Interviewer: A tyrosine sits between two cysteines in a loop of our target, a bacterial rubrerythrin rubredoxin-like domain-containing protein.

The target sequence is: MMYKCSRCGYVHWMSELPENCPYCHAGQEAMLSLGEEECRKIEHSLPENETLVNVLAKLNEISYELENIFEEDHSVIFDTLFKNTVEMTQMIKAELENKFKAGCWG

The starting design, a 90-residue minibinder, is: SSEEARALRLHFRMSKLAVKLKILAAMDDPSEESREDLERSLREHKKVLRASIRAINRLIRELEESGSDPEIVEELKELRQQIREFIAQL

Structure prediction before any mutation:
Amino acid sequence: MMYKCSRCGYVHWMSELPENCPYCHAGQEAMLSLGEEECRKIEHSLPENETLVNVLAKLNEISYELENIFEEDHSVIFDTLFKNTVEMTQMIKAELENKFKAGCWG
Amino acid sequence: SSEEARALRLHFRMSKLAVKLKILAAMDDPSEESREDLERSLREHKKVLRASIRAINRLIRELEESGSDPEIVEELKELRQQIREFIAQL
């Protein structure tokens, strides 16, 4: 049985519910059971969401690494790399938000 | 059964996704409030994952006592180890 937090979209796949949503801390009453169609949508979206989140995390690591040189004199390639990395990060965040609004939080 | 094992694996994948999203959100907002929220969420996710380990242990025991599905028992042991390793990183 799958439950979804009505406040943040966190999905809990076990029948024993936590006292609060572990993501947003909403009370147990916010956890609403899901029908079969919604469960299938979440299952099918999971590989894409996992990939997007993993790529996003790697891009943030790249951005962090690039920021190390910004207090020094540096060539323009680093500014270009940083700009492109931030743009990719924004694309992924927008896609994740659209998927979450469509009920594909996972 | 194989359906229960599948559900436990999906639960772990969902919990990992939620933890990663919370970490990423905290990186976007370096405020003290955001850091405290992340620490609380990590503690709560550990509780959820430890409950998953208990459910895995019960299912392994049931399958071993019935003498059925040794391949599923090995899958559950691997899942349990993966969950333990993930908790240790948090």

How do they meet?

Designer: The binder's first two helices flank that tyrosine, the target's Tyr23, and the first extends across the target's strands and helices. Every structure and binding effect here is a model's prediction, presumably a reasonable guess, but never a measurement.

Interviewer: Each variant is compared with the working design, the best so far. Replaced residues are the binder's, and the partners they touch are the target's. What does A7K/H11N do? Ala7 touches Trp13, while His11 lies against His12, Trp13 and Met14 and hydrogen-bonds to the Trp13 backbone.

Designer: The pair is predicted to be harmless, without earning a place. Lys7 touches target Met2 instead. Asn11 loses His12 but keeps the backbone bond, which may be enough.

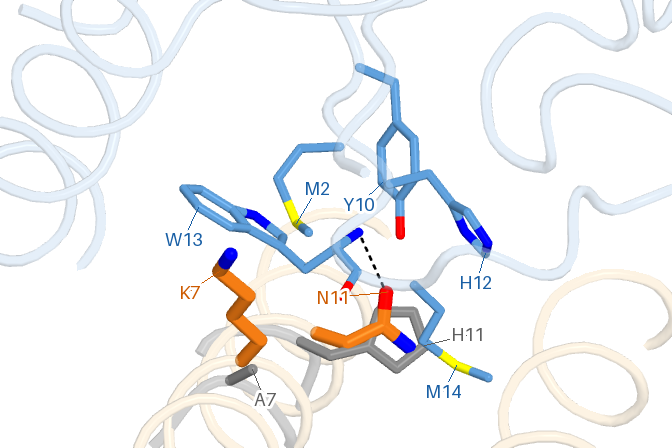
A7K/H11N near target Met2, His12, Trp13 and Met14, with old side chains gray, new ones orange and target residues blue. In every panel, a dashed line is a polar contact in that particular model; the text goes by what most predictions agree on, which may be fewer bonds.

Interviewer: And K22L? Lys22 rests against Tyr23 and hydrogen-bonds to its backbone.

Designer: The modelled interaction gets weaker. Leucine still touches Tyr23, but its side chain cannot donate a hydrogen bond, the likely cost. Binder Ser41 loses its bond to that backbone too.

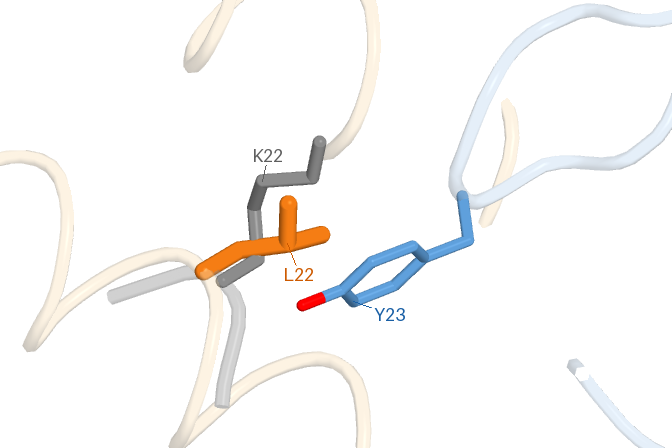
K22L beside target Tyr23.

Interviewer: In R13K/E44Y, Arg13 starts with a Leu46 contact and a salt bridge to Glu50, and Glu44 lies on Pro22.

Designer: That variant is inferior by the score. Tyr44 spreads over target Asn20, Pro22 and His25, but the shorter Lys13 only grazes Glu50. The lost salt bridge is a plausible cause, though neither replacement is isolated.

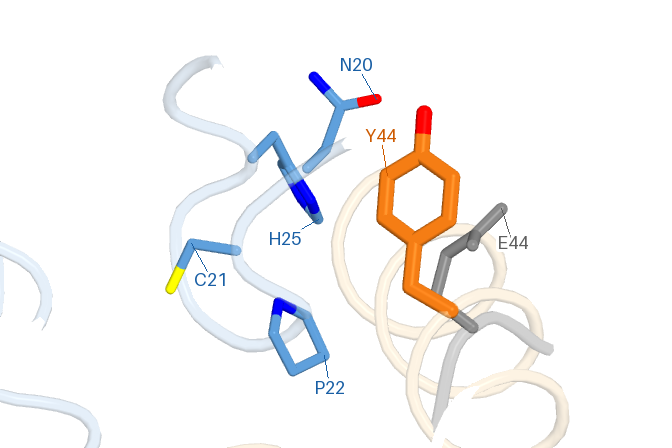
E44Y with target Asn20, Pro22 and His25.

Interviewer: What about K20H/D37Q? Lys20 touches Val53 and hydrogen-bonds to Asn54, and Asp37 bonds to His25.

Designer: The modelled interface holds about level, so the working design stays. His20 keeps Val53, but both hydrogen bonds go, suggesting they are dispensable.

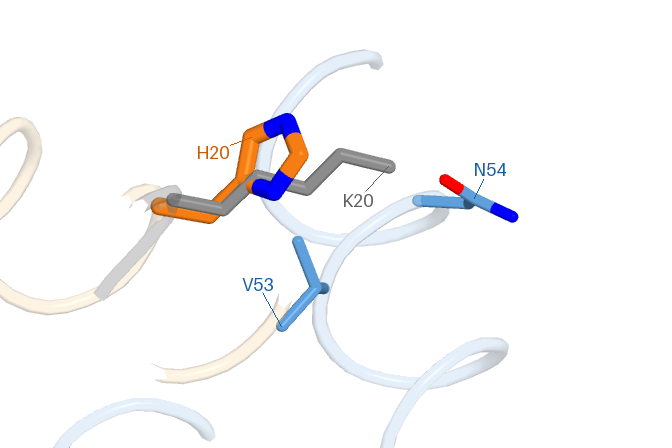
K20H near target Val53 and Asn54.

Interviewer: K22E/R40Q replaces the lysine bonded to Tyr23 and an arginine that touches and hydrogen-bonds to His25.

Designer: This one is less likely to bind, by the model. Both new residues touch the same partners without bonding, and binder Asp37 and Ser41 each lose a bond to this loop. Glutamate normally cannot donate to a backbone carbonyl, though Gln40 may share the blame.

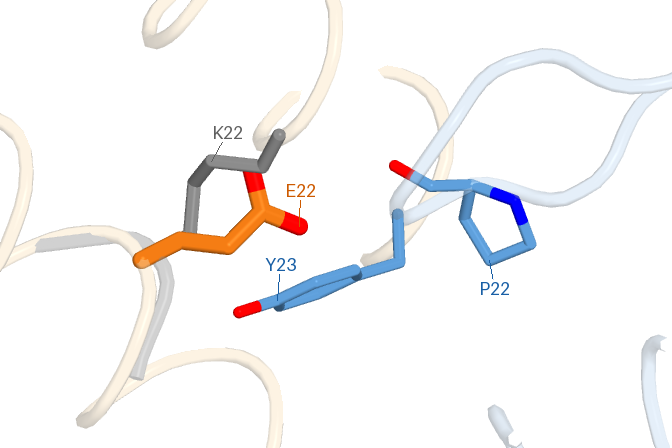
E22 of K22E beside target Pro22 and Tyr23.

Interviewer: How does V48A fare? Val48 nestles against His12, Pro18 and Pro22.

Designer: It is predicted to be harmful. Alanine makes no lasting contact, probably being too small to fill that space. Binder His11 also loses His12 and its backbone bond.

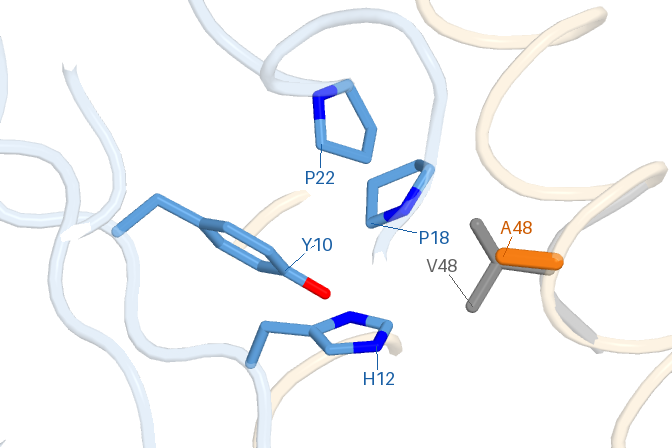
V48A among target His12, Pro18 and Pro22.

Interviewer: K22Y/R40H puts rings in place of the side chains bonded to Tyr23 and His25.

Designer: The modelled interface deteriorates. His40 preserves the bond to His25, while Tyr22 touches Tyr23 without bonding. Leucine, glutamate and tyrosine at 22 all lose that backbone bond, which suggests it matters, although only leucine is seen alone.

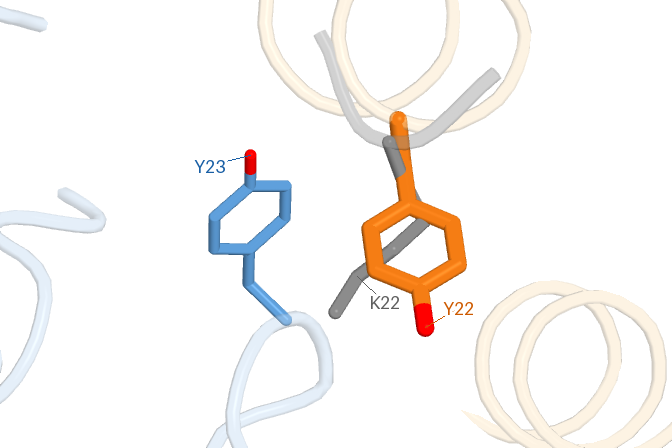
K22Y beside target Tyr23.

Interviewer: What happens with R6S, where Arg6 forms a salt bridge with Glu43?

Designer: By the score it is a tie, and Arg6 stays. Serine has no regular partner. A salt bridge at the interface's edge competes with water, so it may be worth little.

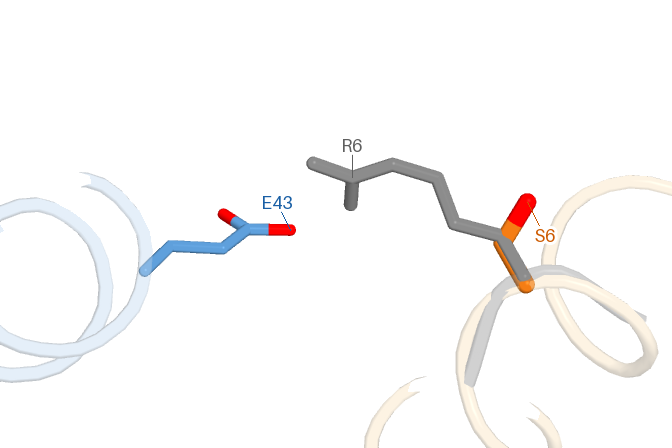
R6S near target Glu43.

Interviewer: Take M27F/D28S. Met27 touches Asn60, and Asp28 makes a salt bridge with Lys93.

Designer: Together they weaken the modelled interaction. Phe27 merely brushes target Tyr64, and Ser28 hardly reaches Lys93. Either lost contact could be responsible.

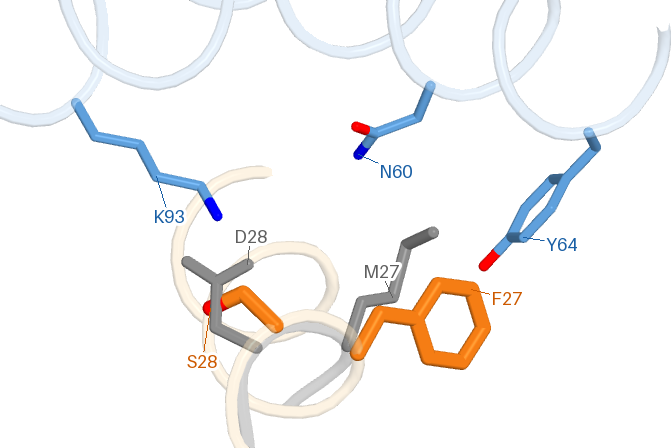
M27F/D28S with target Asn60, Tyr64 and Lys93.

Interviewer: And A18Y? Ala18 sits against Tyr10 and Trp105.

Designer: It is about as likely to bind, by the model, and is not adopted. Tyr18 adds Tyr23 and hydrogen-bonds to the backbone of target Gly9 and Val11. However, binder His45 loses Tyr10 and Ser41 its bond to Tyr23, perhaps cancelling the gain.

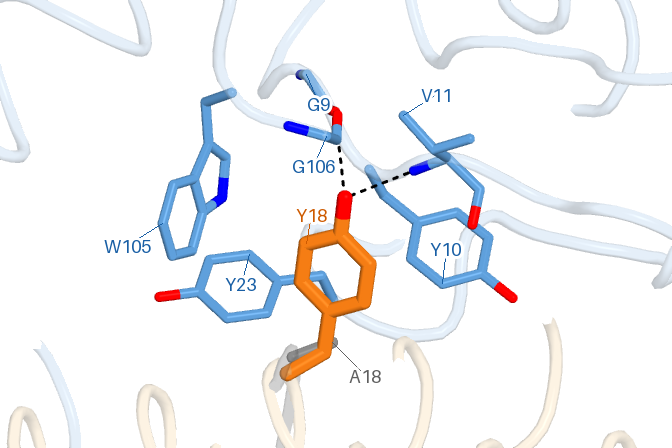
A18Y among target Gly9, Tyr10, Val11, Tyr23 and Trp105.

Interviewer: What does H11N do alone, given His11's contacts with His12, Trp13 and Met14?

Designer: It is predicted to be harmless, and His11 remains. Asparagine again keeps Trp13, its backbone bond and target Met14, so a ring seems optional here.

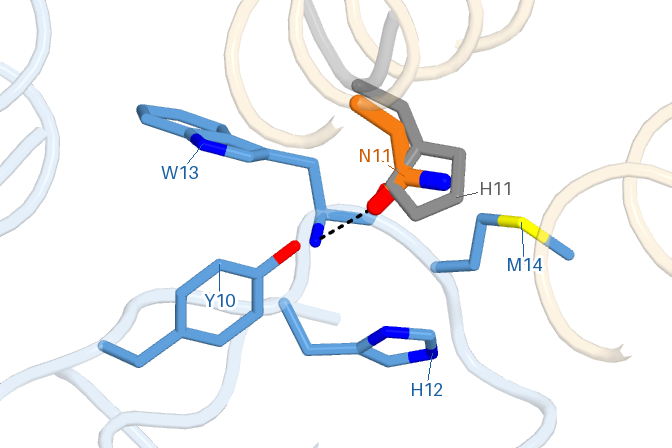
H11N with target His12, Trp13 and Met14.

Interviewer: How about E44Q, at the glutamate lying on Pro22?

Designer: The modelled interaction is essentially unchanged, so we keep glutamate. Gln44 holds Pro22 and bonds to His25 while binder Arg40 loses its bond there, apparently an even trade.

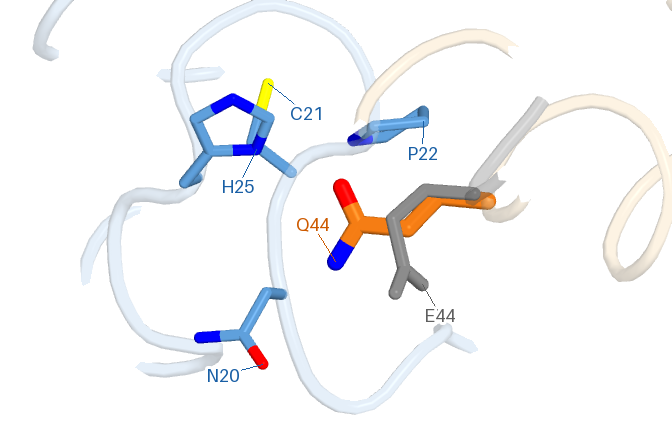
E44Q near target Pro22 and His25.

Interviewer: A25F replaces an alanine with no consistent target contact.

Designer: The modelled interface improves, and this becomes the working design. Phe25 reaches Leu96 and Glu97 on a target helix. Covering that surface with a large nonpolar ring probably outweighs binder Asp28 now lying near the like-charged Glu97.

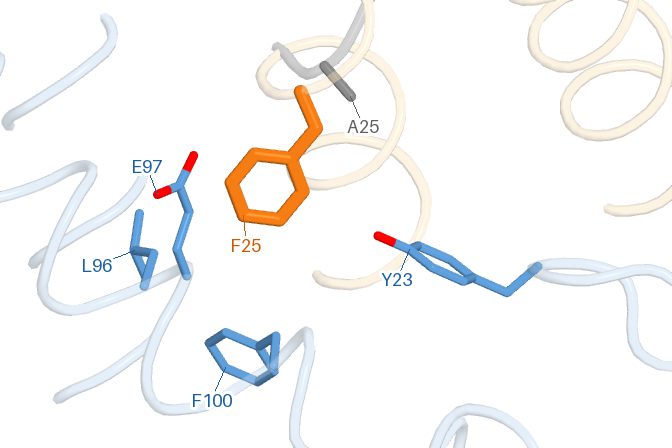
A25F with target Leu96 and Glu97.

Interviewer: On that background, what of H45L? His45 touches Tyr10 and Pro22.

Designer: It comes out level by the score and is set aside. Leucine keeps Pro22 but loses Tyr10. Fresh contacts along the binder's first helix may compensate.

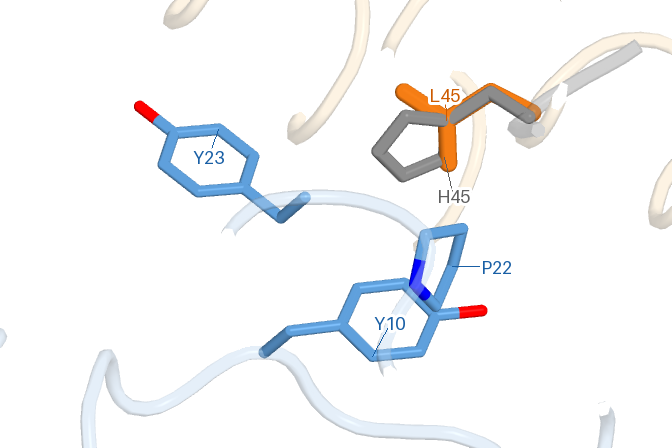
H45L near target Tyr10, Pro22 and Tyr23.

Interviewer: A7Q/H45F replaces the same histidine, along with Ala7, which now only skims Trp13.

Designer: The pair is predicted to be helpful, and both are carried forward. Gln7 lies against Trp13 and hydrogen-bonds to it. Phe45 touches Tyr10, Pro22 and Tyr23, ring-shaped neighbours that should suit an aromatic side chain. The credit cannot be divided between them.

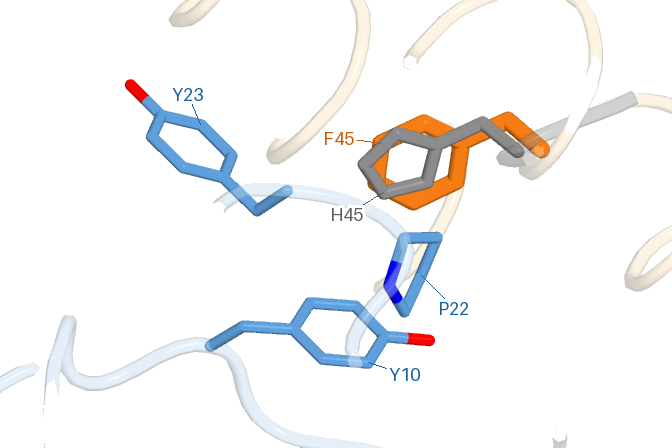
H45F among target Tyr10, Pro22 and Tyr23.

Interviewer: What does A18Y do in this working design, where Ala18 touches only Tyr10?

Designer: The modelled interaction gets stronger, and Tyr18 is kept. It bonds to the Gly9 and Val11 backbone and fits among target Tyr10, Val11, Tyr23, Phe100 and Trp105, though binder His11 loses His12 and its backbone bond. This time position 45 retains Tyr10 and Ser41 its bonds, so the intervening replacements may let the tyrosine fit without disturbing its neighbours.

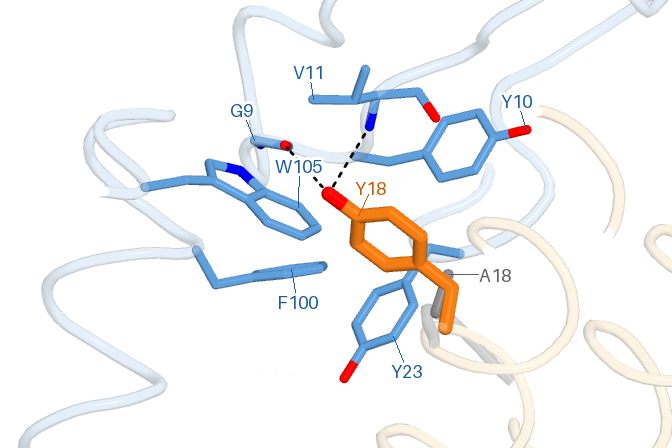
A18Y among target Gly9, Tyr10, Val11, Tyr23, Phe100 and Trp105.

Interviewer: Y18P/V48I changes that tyrosine in its aromatic pocket, plus the valine against His12, Pro18 and Pro22.

Designer: The result is inferior by the score. Binder Pro18 keeps only Tyr10 and Trp105, with no backbone bonds, and Ile48 loses the target's Pro18. Proline probably underfills the pocket and strains the helix, but isoleucine could contribute.

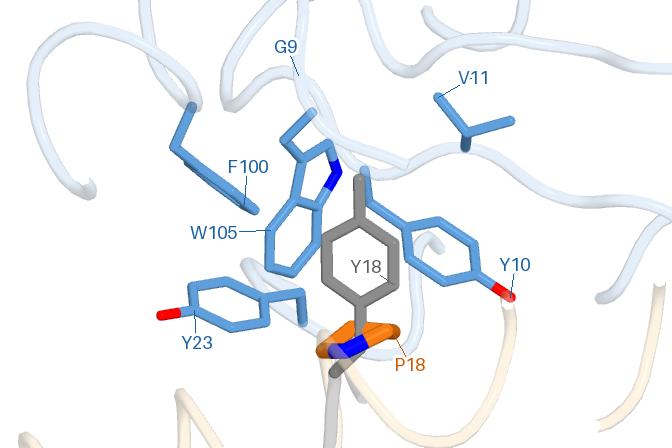
Y18P with target Gly9, Tyr10, Val11, Tyr23, Phe100 and Trp105.

Interviewer: And L21M? Leu21 touches Tyr23, Leu96 and Phe100.

Designer: The predicted effect is neutral, so leucine stays. Methionine keeps Phe100 and trades the others for Val53, suggesting that either nonpolar chain can serve.

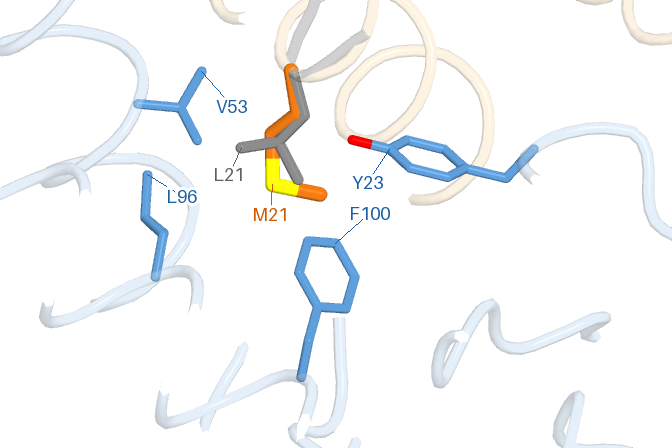
L21M among target Tyr23, Val53, Leu96 and Phe100.

Interviewer: What about S41N? Ser41 hydrogen-bonds to the backbone of Pro22 and Tyr23.

Designer: The variant is far less likely to bind, by the model. Asparagine keeps both bonds, but binder Lys22 loses its bond to Tyr23, and binder Met14 loses Trp13. The larger side chain may crowd the loop, although the contacts hardly explain so large a drop.

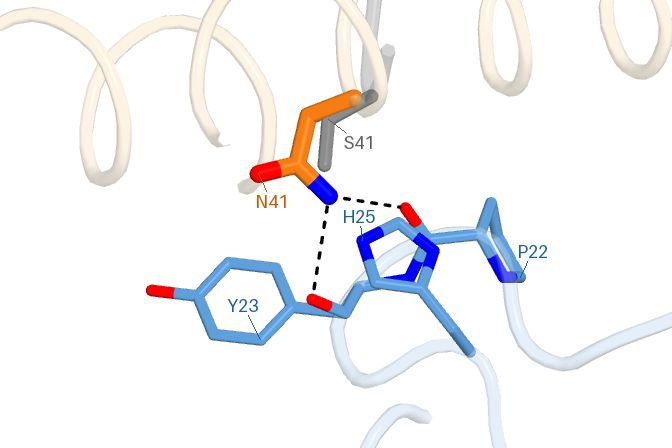
S41N beside target Pro22, Tyr23 and His25.

Interviewer: Which design is best overall?

Designer: The one carrying A7Q/A18Y/A25F/H45F. It is far superior to the start by the score, and its interface is predicted with confidence.

Its sequence is: SSEEARQLRLHFRMSKLYVKLKILFAMDDPSEESREDLERSLREFKKVLRASIRAINRLIRELEESGSDPEIVEELKELRQQIREFIAQL

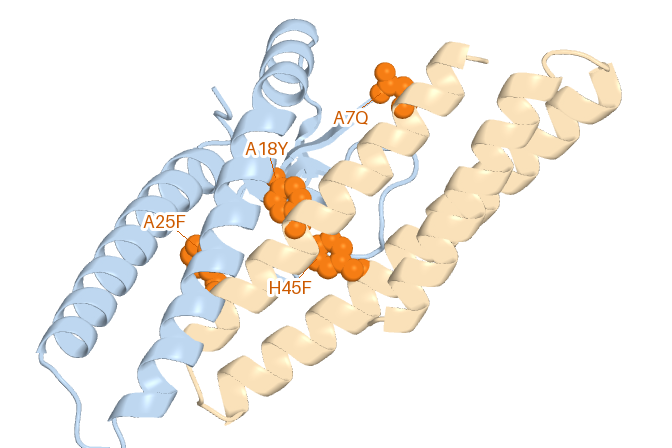
The final complex, with the target pale blue, the binder pale orange and side chains that differ from the start as orange spheres.

Interviewer: So what does this target want from a binder?

Designer: The predictions favor aromatic side chains in and around the patch formed by target Tyr10, Tyr23, Phe100 and Trp105. Binder Phe25 covers the neighbouring helix, Phe45 comes paired with Gln7 at Trp13, and Tyr18 helps with those in place. Position 21 accepts leucine or methionine, and 48 favors valine over alanine.

At the backbone of the target's Pro22 and Tyr23, they favor the binder's long donor Lys22 and small Ser41. Arg13 and Asp28, with their salt bridges, look worth keeping along with Met27, though that evidence comes from paired replacements. Positions 6, 11, 20, 37 and 44 tolerate some change. The predictions argue against losing the bond from 22, shrinking 48, combining proline at 18 with isoleucine at 48 and, most strongly, putting asparagine at 41.